Side-chain swaps in a minibinder against a lipocalin-like protein

A protein surface that mixes aromatic rings, charged side chains and glycine-containing loops poses a chemical problem: a partner must cover the greasy patches while replacing the water it strips from polar groups. The target here, a lipocalin-like domain-containing protein from Acidobacteriaceae, presented such a surface to a 92-residue minibinder. All structures and changes in binding were computed, not measured.

Target sequence: MEQAQPQDFVGTWRLVEYTFHHEDGTVERPWGEDVTGYLLYTPQGYMSANLSPARRNWRFRRARLKAEVPAAEEGGLARLARRGVPRDYIAYSGRFELKDGMIIHHVEVSLFPHWVGLPQHRYYEFCENQLTLRTSSINSGRDRVVAQLRWQRVD

Starting binder: SREEYYAELEEALRLYEEGKITPEELLNRVFKTVDKYYKDPRKSSRAQNEGASAILNAGIPVPEVVIYEGGEYDLQAWSQIPPPFFDFAKEQ

The predicted pose of the binder on its target:
């Protein structure tokens, strides 16, 4: 049975899709359809990821500023979240390895402090010039969810 | 109501900051308040995940497995899910 090799991952990948797949078959796009980002894997065994909704890059060009003013009505949980990090950006880097049919990202630096030292396990699927990374099916309270990111090779 | 929702969350955070409740008790209060406010189970689960992520990112030392209403929740497994963008103030 053929297994993926580290060199199959090496290169530059652009984010094309971010989805949640729910137990009932519903597919949800937490950042909408317009996403952006890069995932890099190096021959030396390092990885780096930076991704966000594309609208962060459009804020100065859109009348989004006329939208409702939710920040003025924030309290409790939002205040706690504000002490941490932005909720519409993912950024981390570290090393990677292949194990048990997964690629494991060993996070060494992260926008999310609690991810540092916490390995991120991803199932992978290659299809032509695309790489899909998925979490396991995770109990998220009253739901089971798989988070999925689809990447397009650009080098 | 939204005011009651915010007041409950602020009280839970204040009690934790004053040392009157543990990190796990803080997390449990957040989960319960979210469950009371959001009628849609999916929105509630998402808001609970956001709350747990905020607590963890603030460096609050919660257990890896948390018991809530008879269920076990593996927060390390939850950390595998990237946080979604979610505006708590707009949801009911």
């Amino acid at each position: 049975m053929e297994q993926a090799q580290p060199q199959d991952f090496v290169g530059t990948w652009r984010l094309v899709e971010y989805t949640f797949h729910h137990e009932d078959g519903t597919v949800e796009r937490p950042w909408g359809e317009d996403v952006t980002g890069y995932l890099l894997y190096t021959p030396q065994g390092y990885m780096s990821a930076n991704l966000s909704p594309a609208r962060r890059n459009w804020r100065f060009r859109r009348a989004r500023l006329k939208a409702e003013v939710p920040a003025a009505e924030e309290g409790g949980l939002a205040r706690l979240a504000r002490r941490g990090v932005p909720r519409d950006y993912i950024a981390y880097s570290g090393r990677f390895e292949l194990k048990d049919g997964m690629i494991i990202h060993h996070v060494e630096v992260s926008l999310f402090p609690h991810w540092v030292g916490l390995p991120q396990h991803r199932y992978y699927e290659f299809c032509e010039n695309q790489l899909t990374l998925r979490t396991s099916s995770i109990n998220s309270g009253r739901d089971r969810v798989v988070a999925q990111l689809r990447w397009q090779r650009v080098d | 109501s939204r005011e009651e929702y915010y007041a409950e969350l602020e009280e839970a955070l204040r009690l934790y900051e004053e040392g009157k409740i543990t990190p796990e008790e803080l997390l449990n209060r957040v989960f319960k308040t979210v469950d009371k406010y959001y009628k849609d189970p999916r929105k509630s689960s998402r808001a609970q995940n956001e709350g747990a992520s905020a607590i963890l990112n603030a460096g609050i030392p919660v257990p890896e497995v948390v018991i809530y209403e008879g269920g076990e929740y593996d927060l390390q497994a939850w950390s595998q899910i990237p946080p979604p963008f979610f505006d708590f103030a707009k949801e009911q």

Each variant carried one or two swaps in the binder and was compared with the parent, the best design up to that point. The starting binder had no reliably predicted position on the target.

1. The sequence containing Leu13Ile and Ile55Val was predicted to bind more loosely. These swaps kept the first and third helices hydrophobic, but neither parent nor variant docked convincingly, so contacts could not explain the loss.

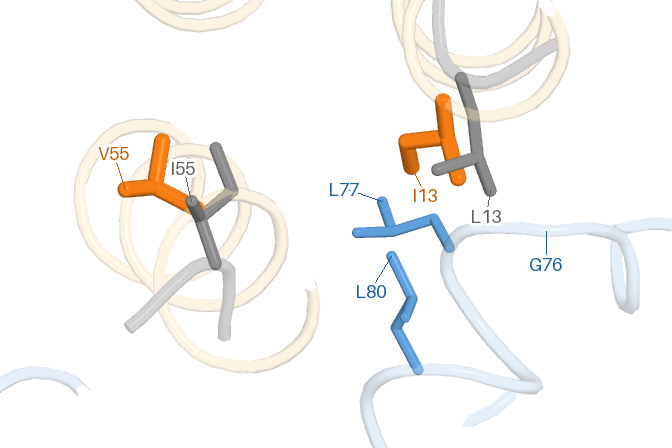
Leu13Ile and Ile55Val near target Gly76, Leu77 and Leu80, with old side chains gray (overlaid on the new pose), new ones orange and target residues blue. In every panel, a dashed line is a polar contact in that particular model; the text follows the consensus of the predictions, so the two can differ.

2. The Gly51Asp variant engaged the target less strongly than the parent in the prediction. It added a carboxylate to the third helix, and the binder's placement remained uncertain.

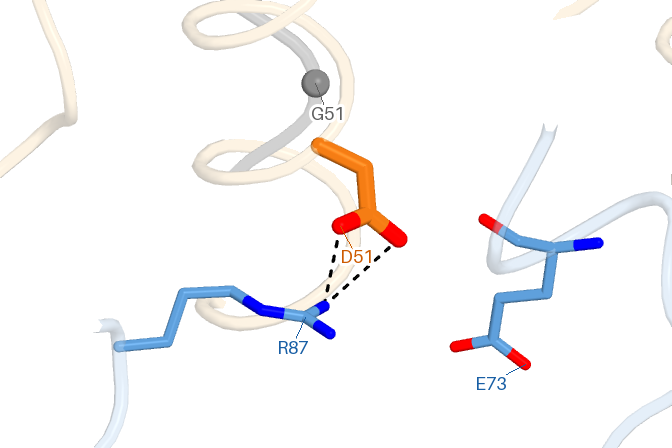
Gly51Asp near target Glu73 and Arg87, with the parent overlaid on the new pose.

3. Predicted binding under Tyr6Asn was preserved. The small amide, replacing a ring in the first helix, rested against target Gly75. This brought no clear advantage, and the starting binder remained the parent.

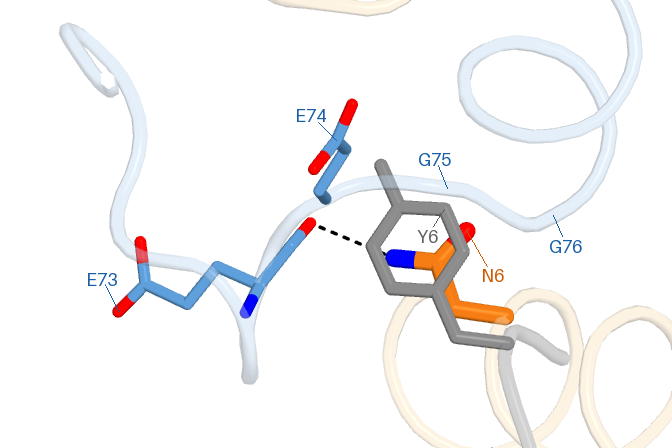
Tyr6Asn beside target Glu73, Glu74, Gly75 and Gly76.

4. The sequence containing Tyr6Trp and Leu9Lys was modelled as binding more loosely. The first helix received a larger ring and a positive charge, but there was no trustworthy interface from which to assign blame.

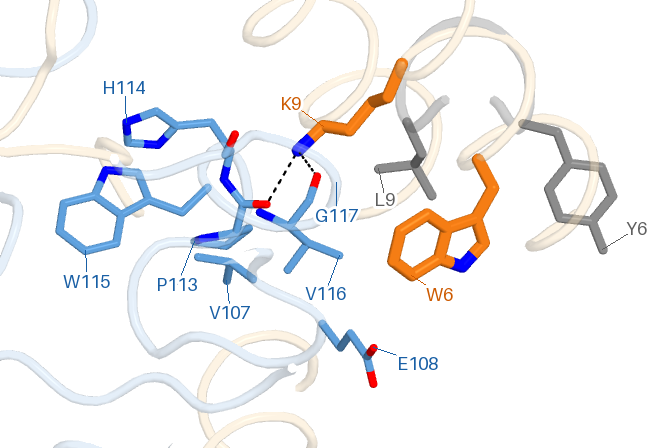
Tyr6Trp and Leu9Lys near target Pro113, His114 and Trp115, with the parent overlaid on the new pose.

5. The Gly71His variant was predicted to engage the target far more strongly, and became the parent. The binder now had a defined position, with His71 in its second strand lying against target Gly141 and Arg142. Histidine probably supplied packing surface that glycine lacked, and may also have steadied the strand.

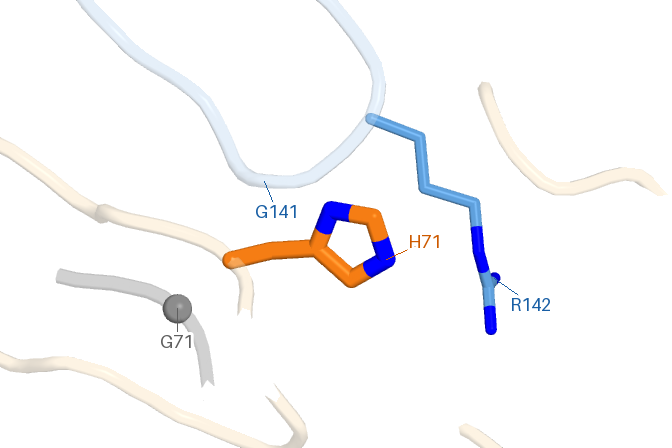
Gly71His beside target Gly141 and Arg142, with the old binder overlaid on the new pose.

6. Computed binding under Gly51Asp, made in this new parent, was severely impaired. Binder Gly51 had made no lasting contact, whereas the aspartate met target Leu77, and the binder shifted. Despite new contacts elsewhere, binder Arg42 lost its salt bridges to target Asp24 and Asp143, and binder Ser45 its hydrogen bond to target Ser140. The losses apparently outweighed the gains.

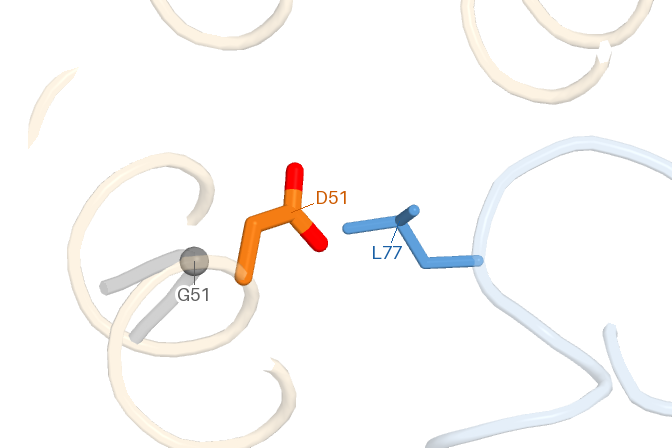
Gly51Asp beside target Leu77.

7. The sequence containing Asp35Tyr and Asp87Glu was expected to bind far more loosely, and could no longer be placed reliably. Binder Asp35, in the second helix, had only grazed target Arg142, and Asp87, in the fifth, had no stable partner. Those contacts did not explain so large a loss.

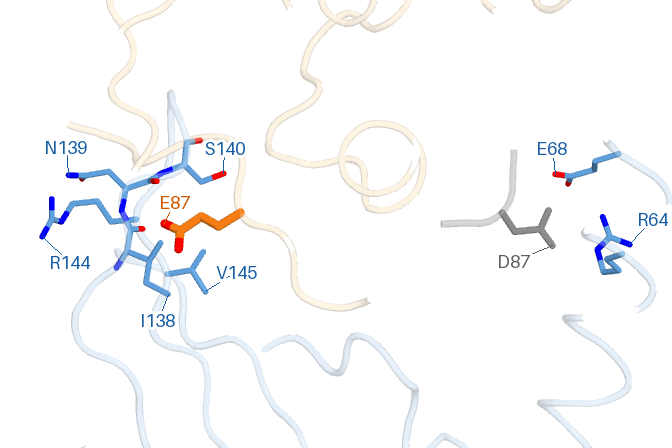
Asp87Glu overlaid on the parent's pose, with target Arg64, Glu68 and Ile138.

8. The Tyr73Lys variant engaged the target far less strongly in the model. Tyr73, in the binder's second strand, had covered target Ser140 and Gly141, while lysine left no well-defined complex. A flat ring probably suited this stretch of small residues better than a flexible, charged chain.

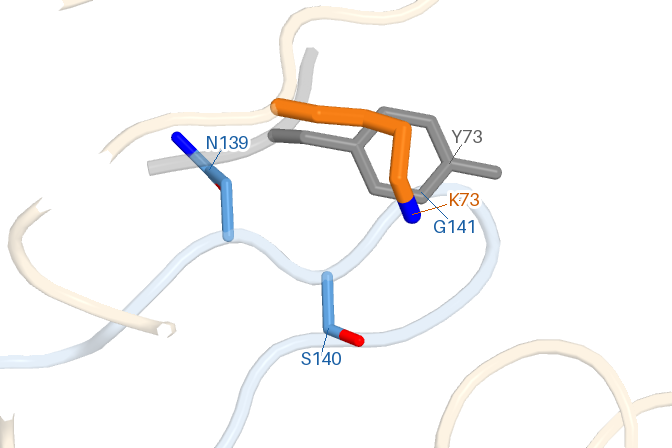
Tyr73Lys overlaid on the parent's pose, beside target Asn139, Ser140 and Gly141.

9. Modelled binding under Pro82Gly was about unchanged, and the swap was not kept. This loop proline had nestled among target Tyr18, Trp31, Ile90 and Leu149, its backbone hydrogen-bonded to Tyr18. Glycine only brushed target Tyr18 and Trp115. Gains elsewhere, including a salt bridge from binder Glu17 to target Arg79, may have compensated.

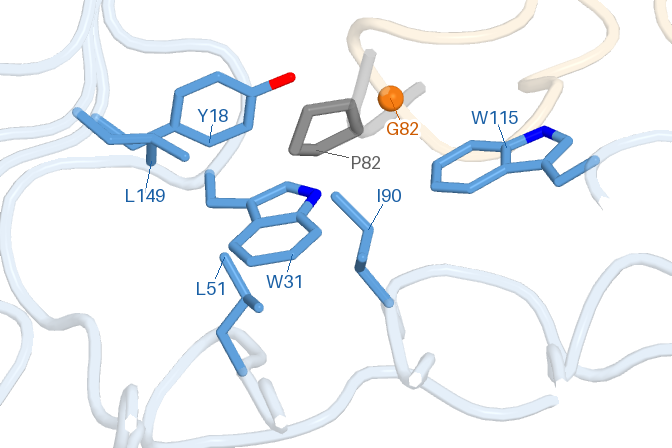
Pro82Gly among target Tyr18, Trp31, Ile90 and Trp115.

10. The sequence containing Tyr6Asn and Asn57Ser was predicted to bind more tightly, and both swaps were carried forward. Binder position 6 moved from target Arg82 to Gly75, while position 57, in the third helix, gave up a hydrogen bond to target His114. New hydrogen bonds joined binder Ser53 to target Arg87 and binder Phe85 to target Pro30, although bonds to target Asn139 and Ser140 were lost. This redistribution may explain the gain, but neither swap was tested alone in this parent.

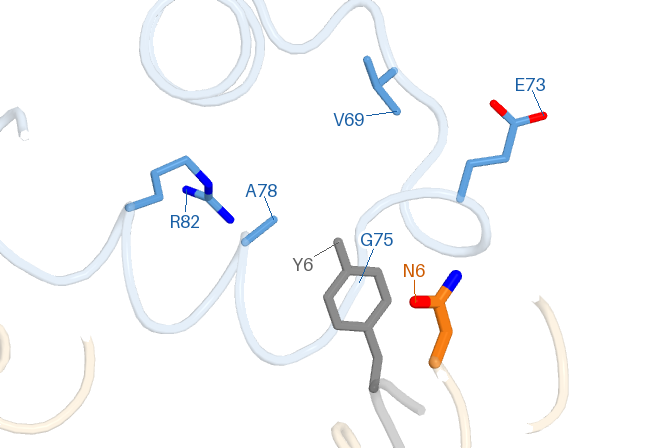
Tyr6Asn near target Gly75, Ala78 and Arg82.

11. The variant with Gly51Asp and Gln76Ile was computed to engage the target more strongly, and became the parent. Binder Asp51 leaned on target Leu77, which glycine had only skimmed. Ile76, in the binder's fourth helix, met target Leu118, whereas glutamine had lacked a steady partner. Binder Ser57 also gained a hydrogen bond to target His114. The hydrophobic pairing was a plausible benefit, since Gly51Asp alone had twice done harm, but the parent had changed and Gln76Ile was never isolated.

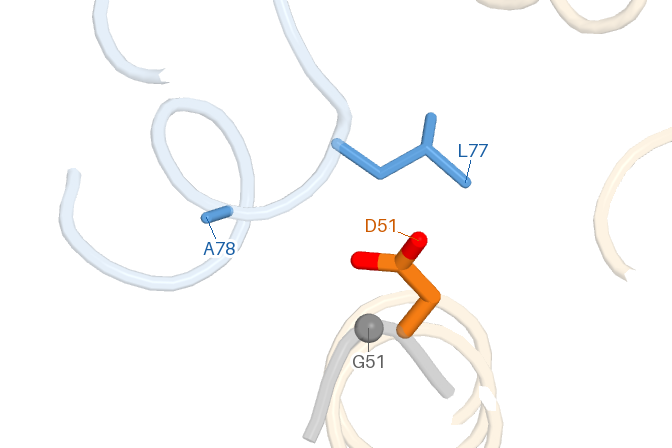
Gly51Asp beside target Leu77 and Ala78.

12. Predicted binding under Arg42Asn and Asp87Tyr was greatly impaired, leaving no dependable placement. Arg42, in the binder's third helix, had lain against target His22 and formed salt bridges with target Asp24 and Asp143, which a short, neutral asparagine could not reproduce. That was a likely cause, although the swap at the noncontacting position 87 could have contributed.

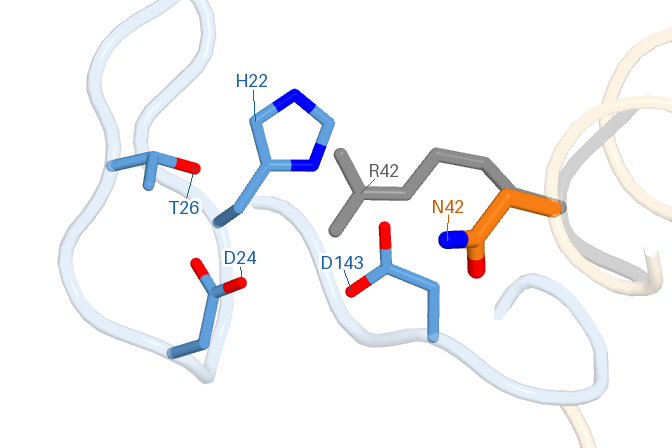
Arg42Asn overlaid on the parent's pose, near target His22, Asp24 and Asp143.

13. The sequence containing Glu72Leu and Gln80Phe bound far more loosely in the prediction, and its position became uncertain. Glu72, in the binder's second strand, had touched target Asn139 and paired backbones with target Gly141. Gln80, in the fourth helix, had hydrogen-bonded to the backbone of target Leu118 and Pro119. A phenyl ring cannot make such bonds, which may account for part of the loss.

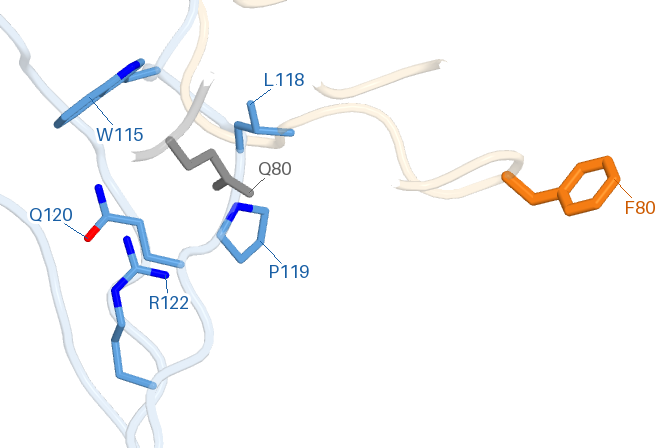
Gln80Phe overlaid on the parent's pose, near target Leu118, Pro119 and Arg122.

14. The variant with Asp74Thr and Asp87Asn was expected to engage the target far less strongly, and gave no convincing complex. Asp74, in the binder's second strand, had held target Asn139 through both backbone and side-chain hydrogen bonds. Branched, neutral threonine may have fitted this network poorly, though its effect could not be separated from that of Asp87Asn.

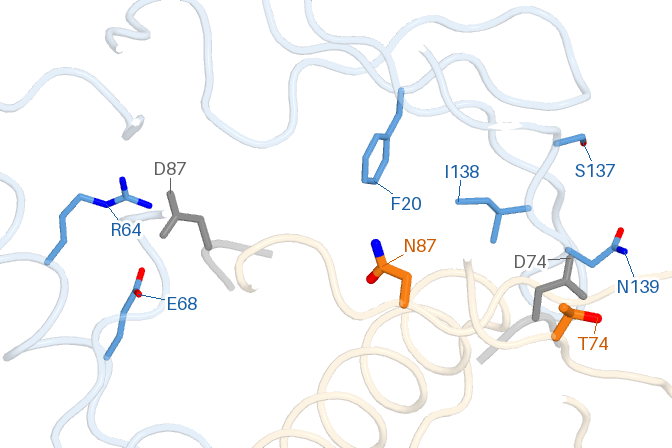
Asp74Thr and Asp87Asn overlaid on the parent's pose, with target Arg64, Ile138 and Asn139.

15. Computed binding under Tyr37Leu and Ser57Asn was sharply impaired. Binder position 37, in the second helix, made no persistent contact before or after, and position 57 kept its hydrogen bond to target His114. Yet the binder shifted, separating its Gln80 from target Leu118 and breaking the bond between its Phe85 and target Pro30. The local contacts did not reveal why.

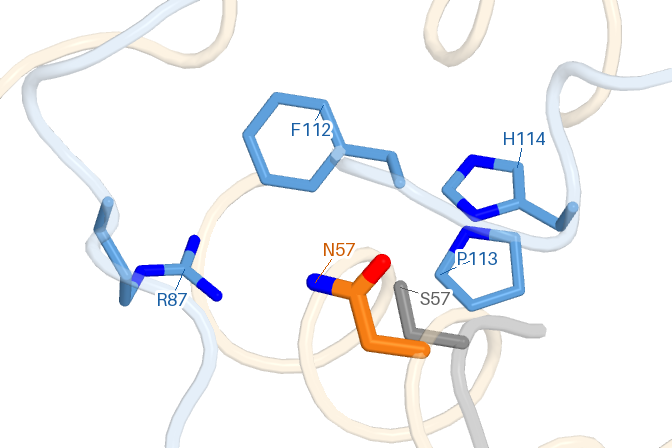
Ser57Asn near target Arg87, Pro113 and His114.

16. The sequence containing Glu50His and Ser79Glu was modelled as binding much more loosely. In the third helix, histidine forfeited binder Glu50's salt bridge to target Arg87. In the fourth, the Ser79 backbone had bonded to target Trp115, and glutamate now bonded to both target His114 and Trp115. Meanwhile, binder Ile55 parted from target Leu77, and binder Gln80 from target Leu118. The added hydrogen bonding apparently could not repay these losses.

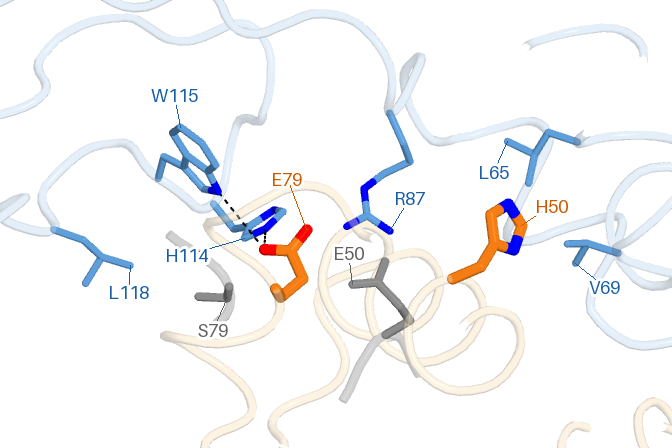
Glu50His and Ser79Glu near target Arg87, His114 and Trp115.

17. The variant with His71Asp and Pro84Phe was predicted to engage the target far less strongly, and lost its defined placement. Binder His71 had rested on target Gly141 and Arg142, hydrogen-bonding to the latter, while the binder's loop residue Pro84 had sat against target Phe20. Aspartate may have offered too little surface despite its complementary charge, or phenylalanine too much bulk.

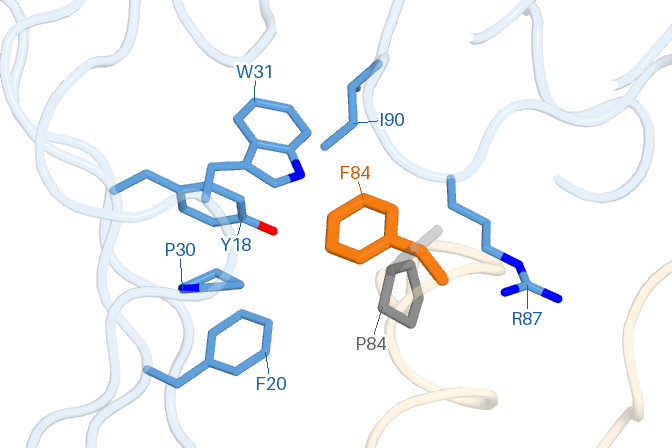
Pro84Phe overlaid on the parent's pose, near target Phe20, Pro30 and Trp31.

The best design was variant 11, which carried Tyr6Asn, Gly51Asp, Asn57Ser, Gly71His and Gln76Ile. It was predicted to bind far better than the start, through a confidently modelled interface.

Final binder: SREEYNAELEEALRLYEEGKITPEELLNRVFKTVDKYYKDPRKSSRAQNEDASAILSAGIPVPEVVIYEGHEYDLIAWSQIPPPFFDFAKEQ

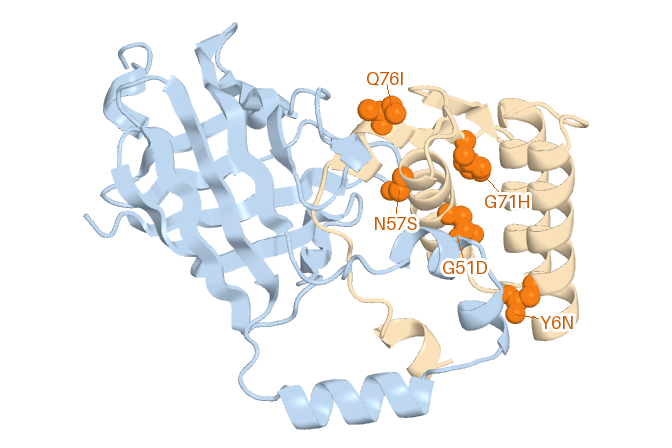
The final complex, with the target pale blue, the binder pale orange and side chains that differ from the start as orange spheres.

The predictions favored a binder strand laid along the target loop from Asn139 to Arg142, with histidine at binder position 71, tyrosine at 73 and aspartate at 74. Single swaps supported the two rings, while the remaining preferences were inferred from contacts and paired swaps.

Around that strand, the models favored matched charges, with binder Arg42 facing target Asp24 and Asp143, and binder Glu50 facing target Arg87. Near target Leu118, they favored a hydrophobic side chain at binder position 76 and a hydrogen-bonding amide at 80. Small polar residues were preferred together at binder positions 6 and 57. The binder's proline-rich loop covered target Tyr18, Phe20 and Trp31, although its Pro82 tolerated glycine.

The predictions argued against trading the strand's rings for charges, removing the salt bridges of binder Arg42 or Glu50, or introducing Gly51Asp alone. Less certainly, they also disfavored phenylalanine at binder positions 80 and 84.